Mutations in a minibinder modelled against the globin-like protein aq_211

The surface that the binder covered on aq_211, an uncharacterized globin-like protein from Aquifex aeolicus, was mostly helical, with a patch of alanines and larger hydrophobic residues bordered by polar and charged side chains.

The target sequence was: MLSEETIRVIKSTVPLLKEHGTEITARMYELLFSKYPKTKELFAGASEEQPKKLANAIIAYATYIDRLEELDNAISTIARSHVRRNVKPEHYPLVKECLLQAIEEVLNPGEEVLKAWEEAYDFLAKTLITLEKKLYSQP

The starting binder, of 90 residues, was: MDIKEDYYNNLVKFTDDEEIKEKIAYIIKNEDIDTPEGIEALLDYAYNNLDLSDEQVEFIYLFFYMVSEDPEVNKAIERVFKEYKKKRKQ

Computed backbone of the complex, before any changes:
């Protein structure tokens, strides 16, 4: 479970995410595809709206970080989408690196905020990896 | 799991009214919600008939935009949300 301190810090970033979220995710994808070109395969057919889609997901996660049960259906839907796109556990650290770098570059928010987002990302990634392993094991 | 089932579940959790739930199910079954027109019909009904807080209105937008894979449907989702938010502030 995420600590109360991490939850408070994540929620405090919501206004900045609403203002700069697409800029952060566009930069994240730029970093991801430059550093890890094979990850482009995961987004075959994705539209130019992909950065905005991810920004909206990040905003939702940050907004509901203290009541994550409200997102259960959305998280399940995301996990099913990831399985359809062949997302694997090894992709999560790559996205983590690029997302945290994009947050740092765009917001320059300081180490407390970056650490909180690292913890929040790790928590969500563990949840998604668990769900996706179950889905991959189903006929 | 069928995406239509996900749409249903993410709307009906905001109401206990069985008549509203039945109408949501009817729209999902009878409209082509993979089109801009169909998704607009669904969301217009939901926004106008579910008793939603401002936060819940935003949740519905974020969820539907996040799970839709069609750019034209996404534009419709955003359009209906923005129109409803504007009306709601007035």
């Amino acid at each position: 479970m995420l600590s109360e301190e991490t939850i408070r810090v994540i929620k405090s970033t919501v206004p900045l995410l609403k203002e700069h979220g697409t800029e952060i995710t566009a930069r994240m994808y730029e970093l991801l595809f430059s550093k890890y070109p094979k990850t482009k395969e995961l987004f075959a057919g994705a539209s130019e709206e992909q950065p905005k889609k991810l920004a909206n997901a990040i905003i939702a996660y940050a907004t509901y970080i203290d009541r994550l049960e409200e997102l259960d259906n959305a998280i399940s839907t995301i996990a099913r989408s990831h399985v359809r796109r062949n997302v694997k556990p090894e992709h999560y650290p790559l996205v983590k690196e690029c997302l945290l770098q994009a947050i740092e570059e765009v917001l320059n928010p300081g180490e407390e905020v970056l650490k909180a987002w690292e913890e929040a990302y790790d928590f969500l990634a563990k949840t998604l990896i668990t769900l996706e392993k179950k889905l991959y094991s189903q006929p | 799991m069928d995406i239509k089932e996900d749409y249903y579940n993410n709307l009906v959790k905001f109401t206990d009214d069985e008549e509203i739930k039945e109408k949501i199910a009817y729209i999902i079954k009878n409209e082509d919600i993979d089109t801009p027109e169909g998704i607009e019909a669904l969301l217009d009904y939901a926004y106008n008939n579910l008793d939603l807080s401002d936060e819940q209105v935003e949740f519905i937008y974020l969820f539907f935009y996040m799970v839709s894979e069609d750019p034209e449907v996404n534009k419709a989702i955003e359009r209906v949300f923005k129109e409803y938010k504007k009306k709601r502030k007035q």

All structures and changes in binding described here were computed predictions, and none was measured. Each round introduced mutations into the best binder so far, called the parent. At the start, the binder's fourth helix lay across the target, flanked by contacts from its first and fifth helices.

In the first round, the binder bearing N10L and E55M was predicted to underperform the parent. Binder Asn10, in the first helix, had only grazed the target, whereas Glu55, in the fourth, had lain against target Tyr64 and formed a salt bridge with target Arg67. Methionine cannot supply that charge, a possible reason for the decline, although the variant could not be placed reliably.

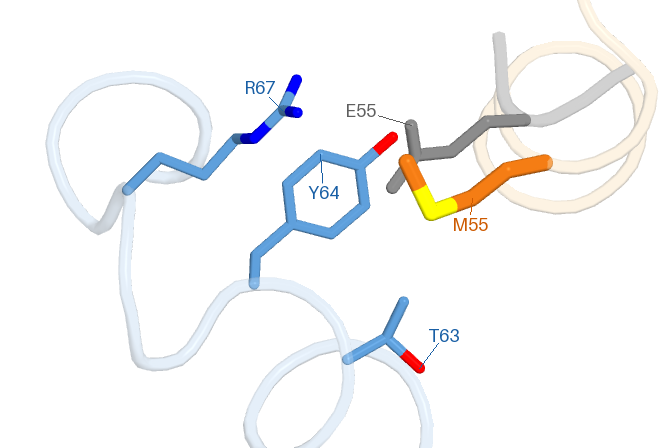
Binder mutation E55M near target Tyr64 and Arg67, with the old side chain gray, the new one orange and target residues blue. Each close-up shows one of several predicted models, with close polar atoms joined by dashes; the description keeps to bonds found in a majority of the models.

When F63Q, M66E and S68Y were introduced, the modelled complex was far weaker, and its arrangement uncertain. Binder Phe63 had covered target Ala74, binder Met66 had rested on target Ala57 and Ile78, and the binder's loop residue Ser68 had a backbone hydrogen bond to target Lys53. Burying polar or charged groups against a hydrophobic patch is costly and probably contributed.

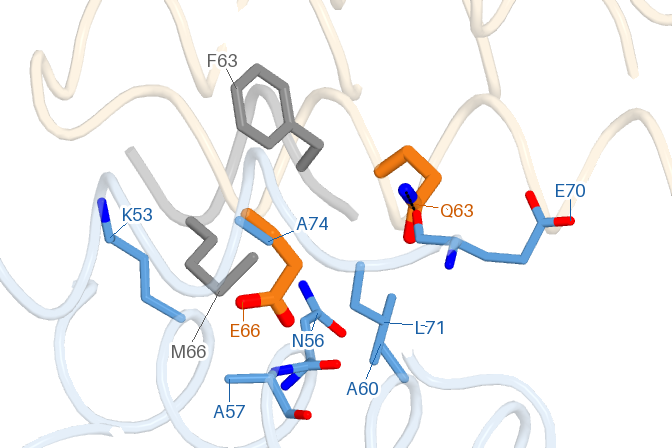
M66E and F63Q among target Lys53, Ala57, Leu71 and Ala74.

Y45F with L62M came out about equal to the parent in predicted binding, and was not retained. Binder position 45, in the third helix, had no lasting contact in either form. Met62 kept the leucine's contacts with target Asn56 and Ala60 and also reached target Ile59, suggesting room for either hydrophobic side chain.

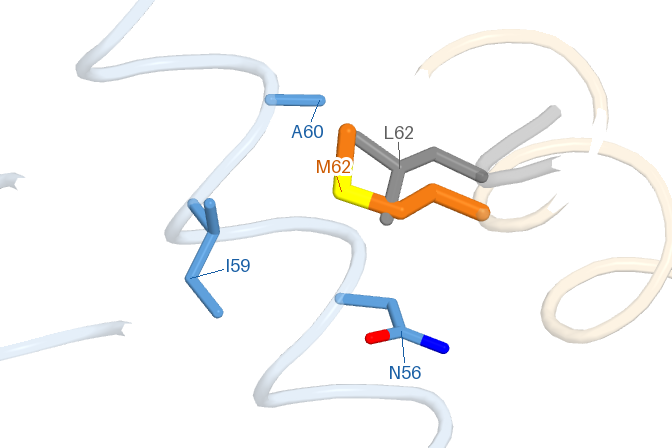
L62M beside target Asn56, Ile59 and Ala60.

With F59L and M66I, the predicted strength of the complex stayed much as before, and the parent was kept. Binder Leu59 still touched target Tyr64 but lost the phenylalanine's contact with target Leu71. Binder Ile66 preserved the contacts with target Ala57 and Ile78 and added Asn56. Both positions remained hydrophobic, which may explain the tolerance.

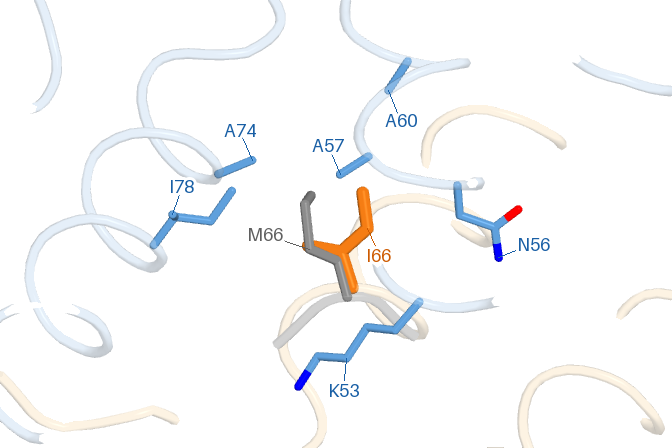
M66I facing target Asn56, Ala57 and Ile78.

The binder carrying E55P and F63L fell short of the parent in the predictions. Pro55 kept a backbone hydrogen bond to target Tyr64 but gave up the packing against it and the salt bridge to target Arg67. Binder Leu63 still met target Ala74, so position 55 seemed the likelier source of the loss.

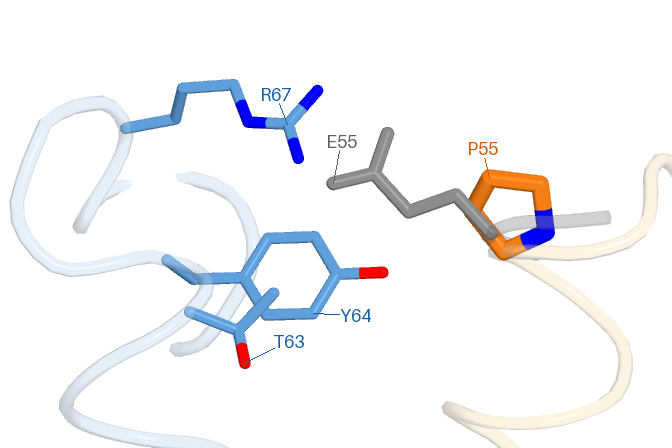
E55P beside target Tyr64 and Arg67.

Introducing M1D and Y61Q gave a weaker predicted complex with no dependable geometry. The binder's terminal Met1 had leaned on target Arg80, and its Tyr61, in the fourth helix, had hydrogen bonded to target Asn56. Glutamine can form such bonds but is shorter than tyrosine; the effects of the two mutations could not be separated.

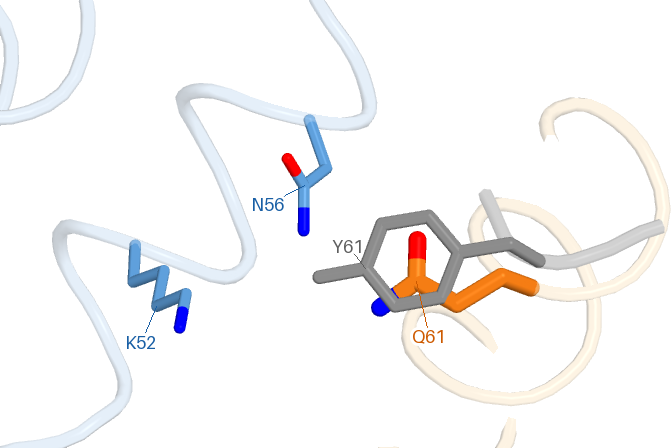
Y61Q near target Lys52 and Asn56.

Set against the parent, the combination of Y65F, M66I and N74Q was far better in predicted binding, and became the new parent. Binder Phe65 lost the tyrosine's hydrogen bond to target Glu49 but stayed against target Lys52 and Lys53, whose long hydrocarbon stems can support a ring. Binder Ile66 again added target Asn56, while Gln74, in the fifth helix, traded a hydrogen bond to target Glu49 for light contact nearby. New salt bridges joined binder Glu69 to target Lys53 and binder Lys75 to target Glu48. The region may have settled into a better fit, but no single mutation could be credited.

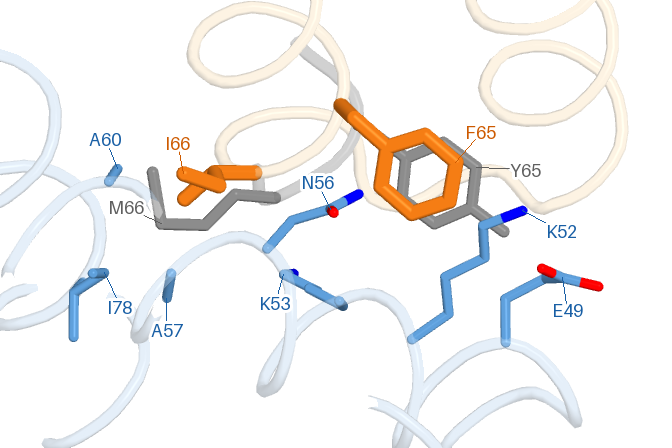
M66I and Y65F against target Glu49, Lys52, Lys53, Asn56, Ala57 and Ile78.

N9D and F63L left the modelled complex about as strong as before, and were not carried forward. Binder position 9, in the first helix, only brushed target Asn73 in either form. Binder Leu63 lost contact with Asn73 but still covered target Ala74, suggesting that an aromatic ring was not essential there.

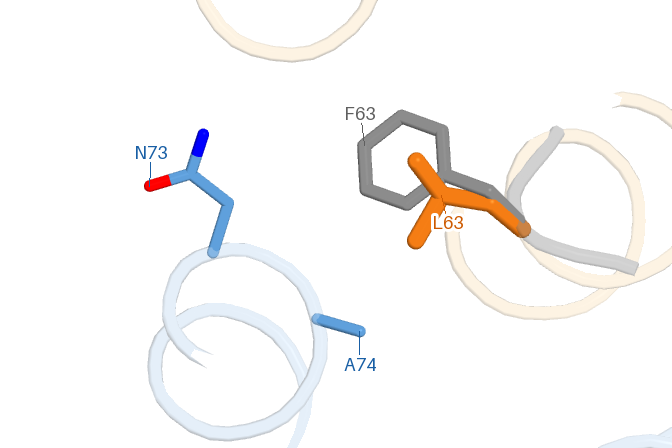
F63L beside target Asn73 and Ala74.

The binder bearing E55K, Q74E and E78Y was predicted to underperform the parent badly, and could not be positioned with confidence. Binder Glu55 and Glu78 had paired with target Arg67 and Lys52, respectively, and neither replacement could do so. In the parent's geometry, binder Lys55 would also face target Arg67, and binder Glu74 would lie near target Glu49, so repulsion may have compounded the loss.

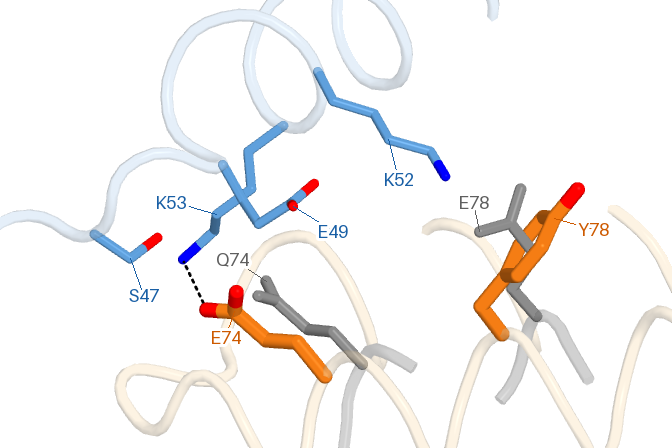
Q74E and E78Y near target Ser47, Glu49, Lys52 and Lys53.

When E69Y and Q74W were introduced, the predicted complex was much weaker. Glu69, in the loop after the binder's fourth helix, had formed salt bridges with target Lys53 and Arg84, which the tyrosine merely skimmed. Binder Trp74 gained packing against target Glu49, Gln50 and Lys53, but the bridge from binder Lys75 to target Glu48 disappeared. Added bulk apparently could not replace paired charges.

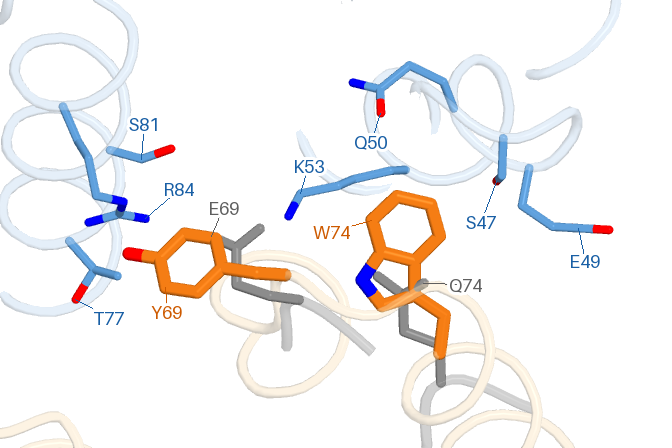
E69Y and Q74W among target Glu49, Gln50, Lys53 and Arg84.

E55D with E69K was far worse than the parent in computed binding. Binder Asp55 preserved the salt bridge to target Arg67. Binder Lys69, however, broke the bridges to target Lys53 and Arg84 and set a positive charge beside that arginine, and binder Lys75 again lost target Glu48. The charge reversal was the more plausible cause.

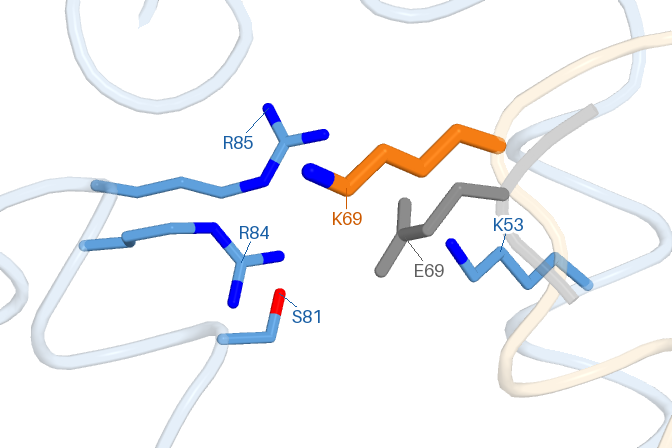
E69K facing target Lys53, Arg84 and Arg85.

Owing to M1Q and K75R, the complex was predicted to strengthen, and this variant became the parent. Binder Gln1 touched target Arg80 more lightly than the methionine had. In the binder's fifth helix, Arg75 formed salt bridges with both target Glu48 and Glu49, where lysine had reached only Glu48. Arginine's broad charged group suits neighboring carboxylates and offered the clearer explanation, though it was not tested alone.

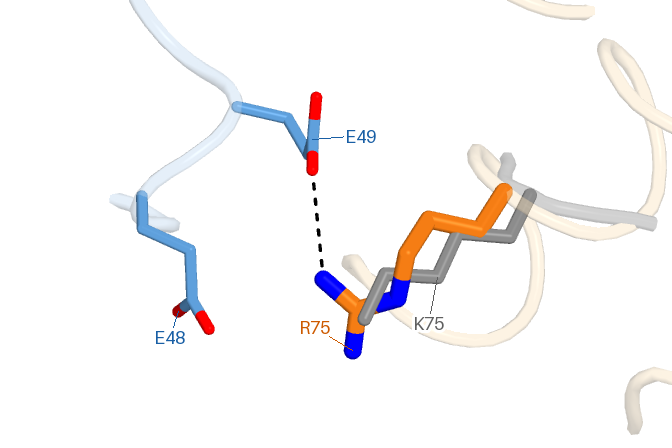
K75R beside target Glu48 and Glu49.

The binder carrying N10I, I28L and D51G performed like the parent in the predictions, and was set aside. Binder positions 28, in the second helix, and 51, in a loop, stayed clear of the target. Binder Ile10 sat more closely against target Asn73, while binder Lys13 lost its salt bridge to target Glu70; these changes may have been minor or may have cancelled.

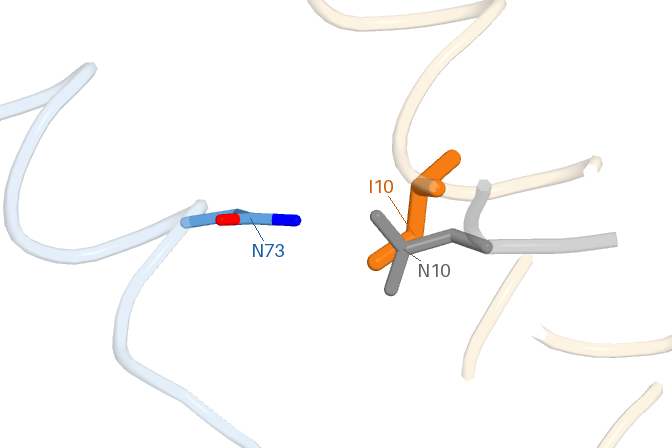
N10I next to target Asn73.

Introducing E55Q and Y61F made the modelled complex far weaker. Binder Gln55 hydrogen bonded to target Arg67 in place of the salt bridge, and binder Phe61 still lay against target Asn56 but lacked the hydroxyl to bond with it. Binder Gln74 also lost a hydrogen bond to target Ser47. Both mutations largely preserved shape, which suggested that the charge, the hydroxyl or both mattered.

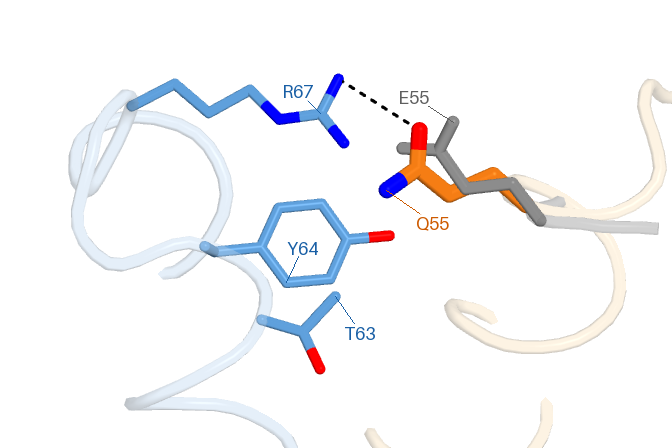
E55Q near target Tyr64 and Arg67.

Compared with the parent, D6L, Y61W and P71K together gave far poorer predicted binding. Leu6, in the binder's first helix, kept contact with target Asn73 but removed a negative charge near target Arg80. Binder Trp61 lost the hydrogen bond to target Asn56 and scarcely reached it, and binder Lys71 loosened the proline's contact with target Ser47. Bonds from binder Gln74 to target Ser47 and from binder Arg75 to target Glu48 also vanished, so the damage may have had several sources.

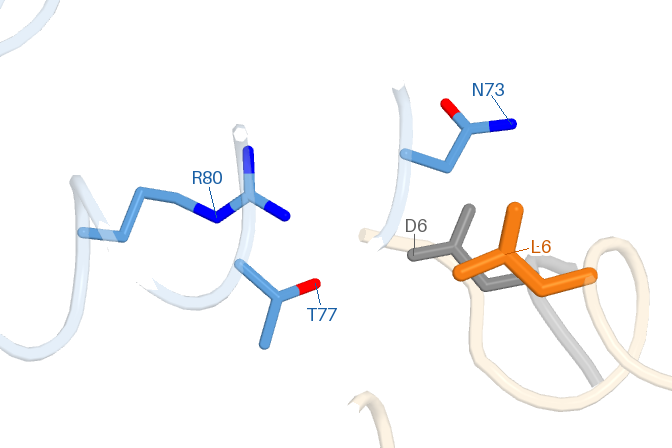
D6L near target Asn73, Thr77 and Arg80.

With A41K and P71G, the modelled complex strengthened, and both mutations were carried forward. Binder position 41, in the third helix, made no sustained contact before or after. Gly71, in the binder's fifth helix, only grazed target Ser47 and Glu49, but binder Arg75 now also lay against Glu49. Glycine may have let the helix adjust, although the contacts did not clearly account for the gain.

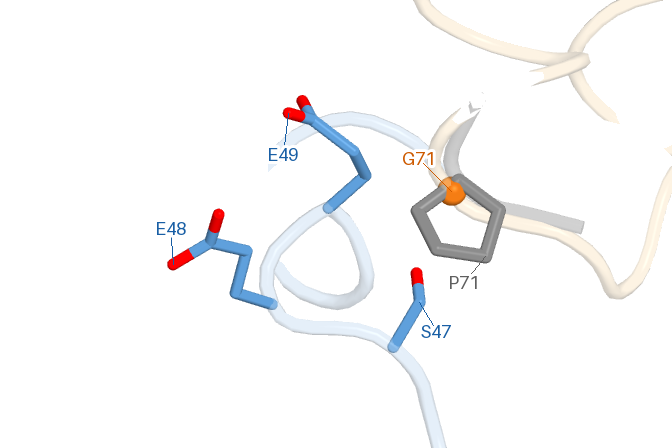
P71G near target Ser47, Glu48 and Glu49.

The binder bearing N10I and F63L was predicted to perform like the parent, which was kept. This time binder Ile10 had no stable contact, and binder Leu63 exchanged close packing against target Asn73 and Ala74 for light contact with Ala74 and its neighbors. Binder Phe59 gained contact with target Glu70, while binder Glu69 lost a bridge to target Arg85. Position 63 again appeared to tolerate leucine.

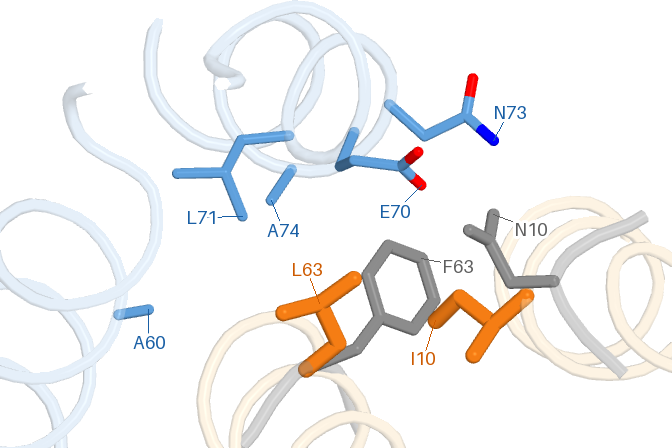
F63L and N10I around target Ala60, Glu70, Leu71, Asn73 and Ala74.

The best design therefore came from the sixteenth round and carried M1Q, A41K, Y65F, M66I, P71G, N74Q and K75R. Its interface was modelled with confidence, and its predicted binding was far better than that of the starting binder.

Its sequence was: QDIKEDYYNNLVKFTDDEEIKEKIAYIIKNEDIDTPEGIEKLLDYAYNNLDLSDEQVEFIYLFFFIVSEDGEVQRAIERVFKEYKKKRKQ

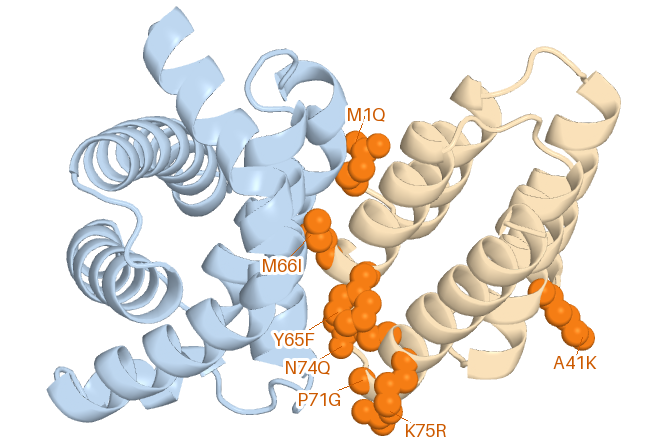
The whole final complex, with the target pale blue, the binder pale orange and side chains that differ from the start as orange spheres.

Because mutations were always combined, the preferences at single positions remained inferences. The predictions favored a hydrophobic face on the binder's fourth helix: Phe59 against target Tyr64, Leu62 against target Ile59 and Ala60, Phe63 over target Ala74, Phe65 along target Lys52 and Lys53, and Ile66 against target Ala57 and Ile78. Hydrophobic exchanges here were often tolerated, whereas the variant with polar or charged residues at 63 and 66 fared much worse. They also favored keeping binder Tyr61, whose hydroxyl bonded to target Asn56, since every variant replacing it declined.

Around this core, the predictions favored complementary charges. Binder Glu55 paired with target Arg67, binder Glu69 with target Lys53, Arg84 and Arg85, binder Glu78 with target Lys52, and binder Asp6 with target Arg80. The target's acidic Glu48 and Glu49 were met by binder Arg75, with a small residue at binder position 71 and glutamine at 74. The changes to avoid were neutralizing or reversing the binder's acidic contacts and trading polar bonds for bulk, both of which repeatedly accompanied weaker predicted binding.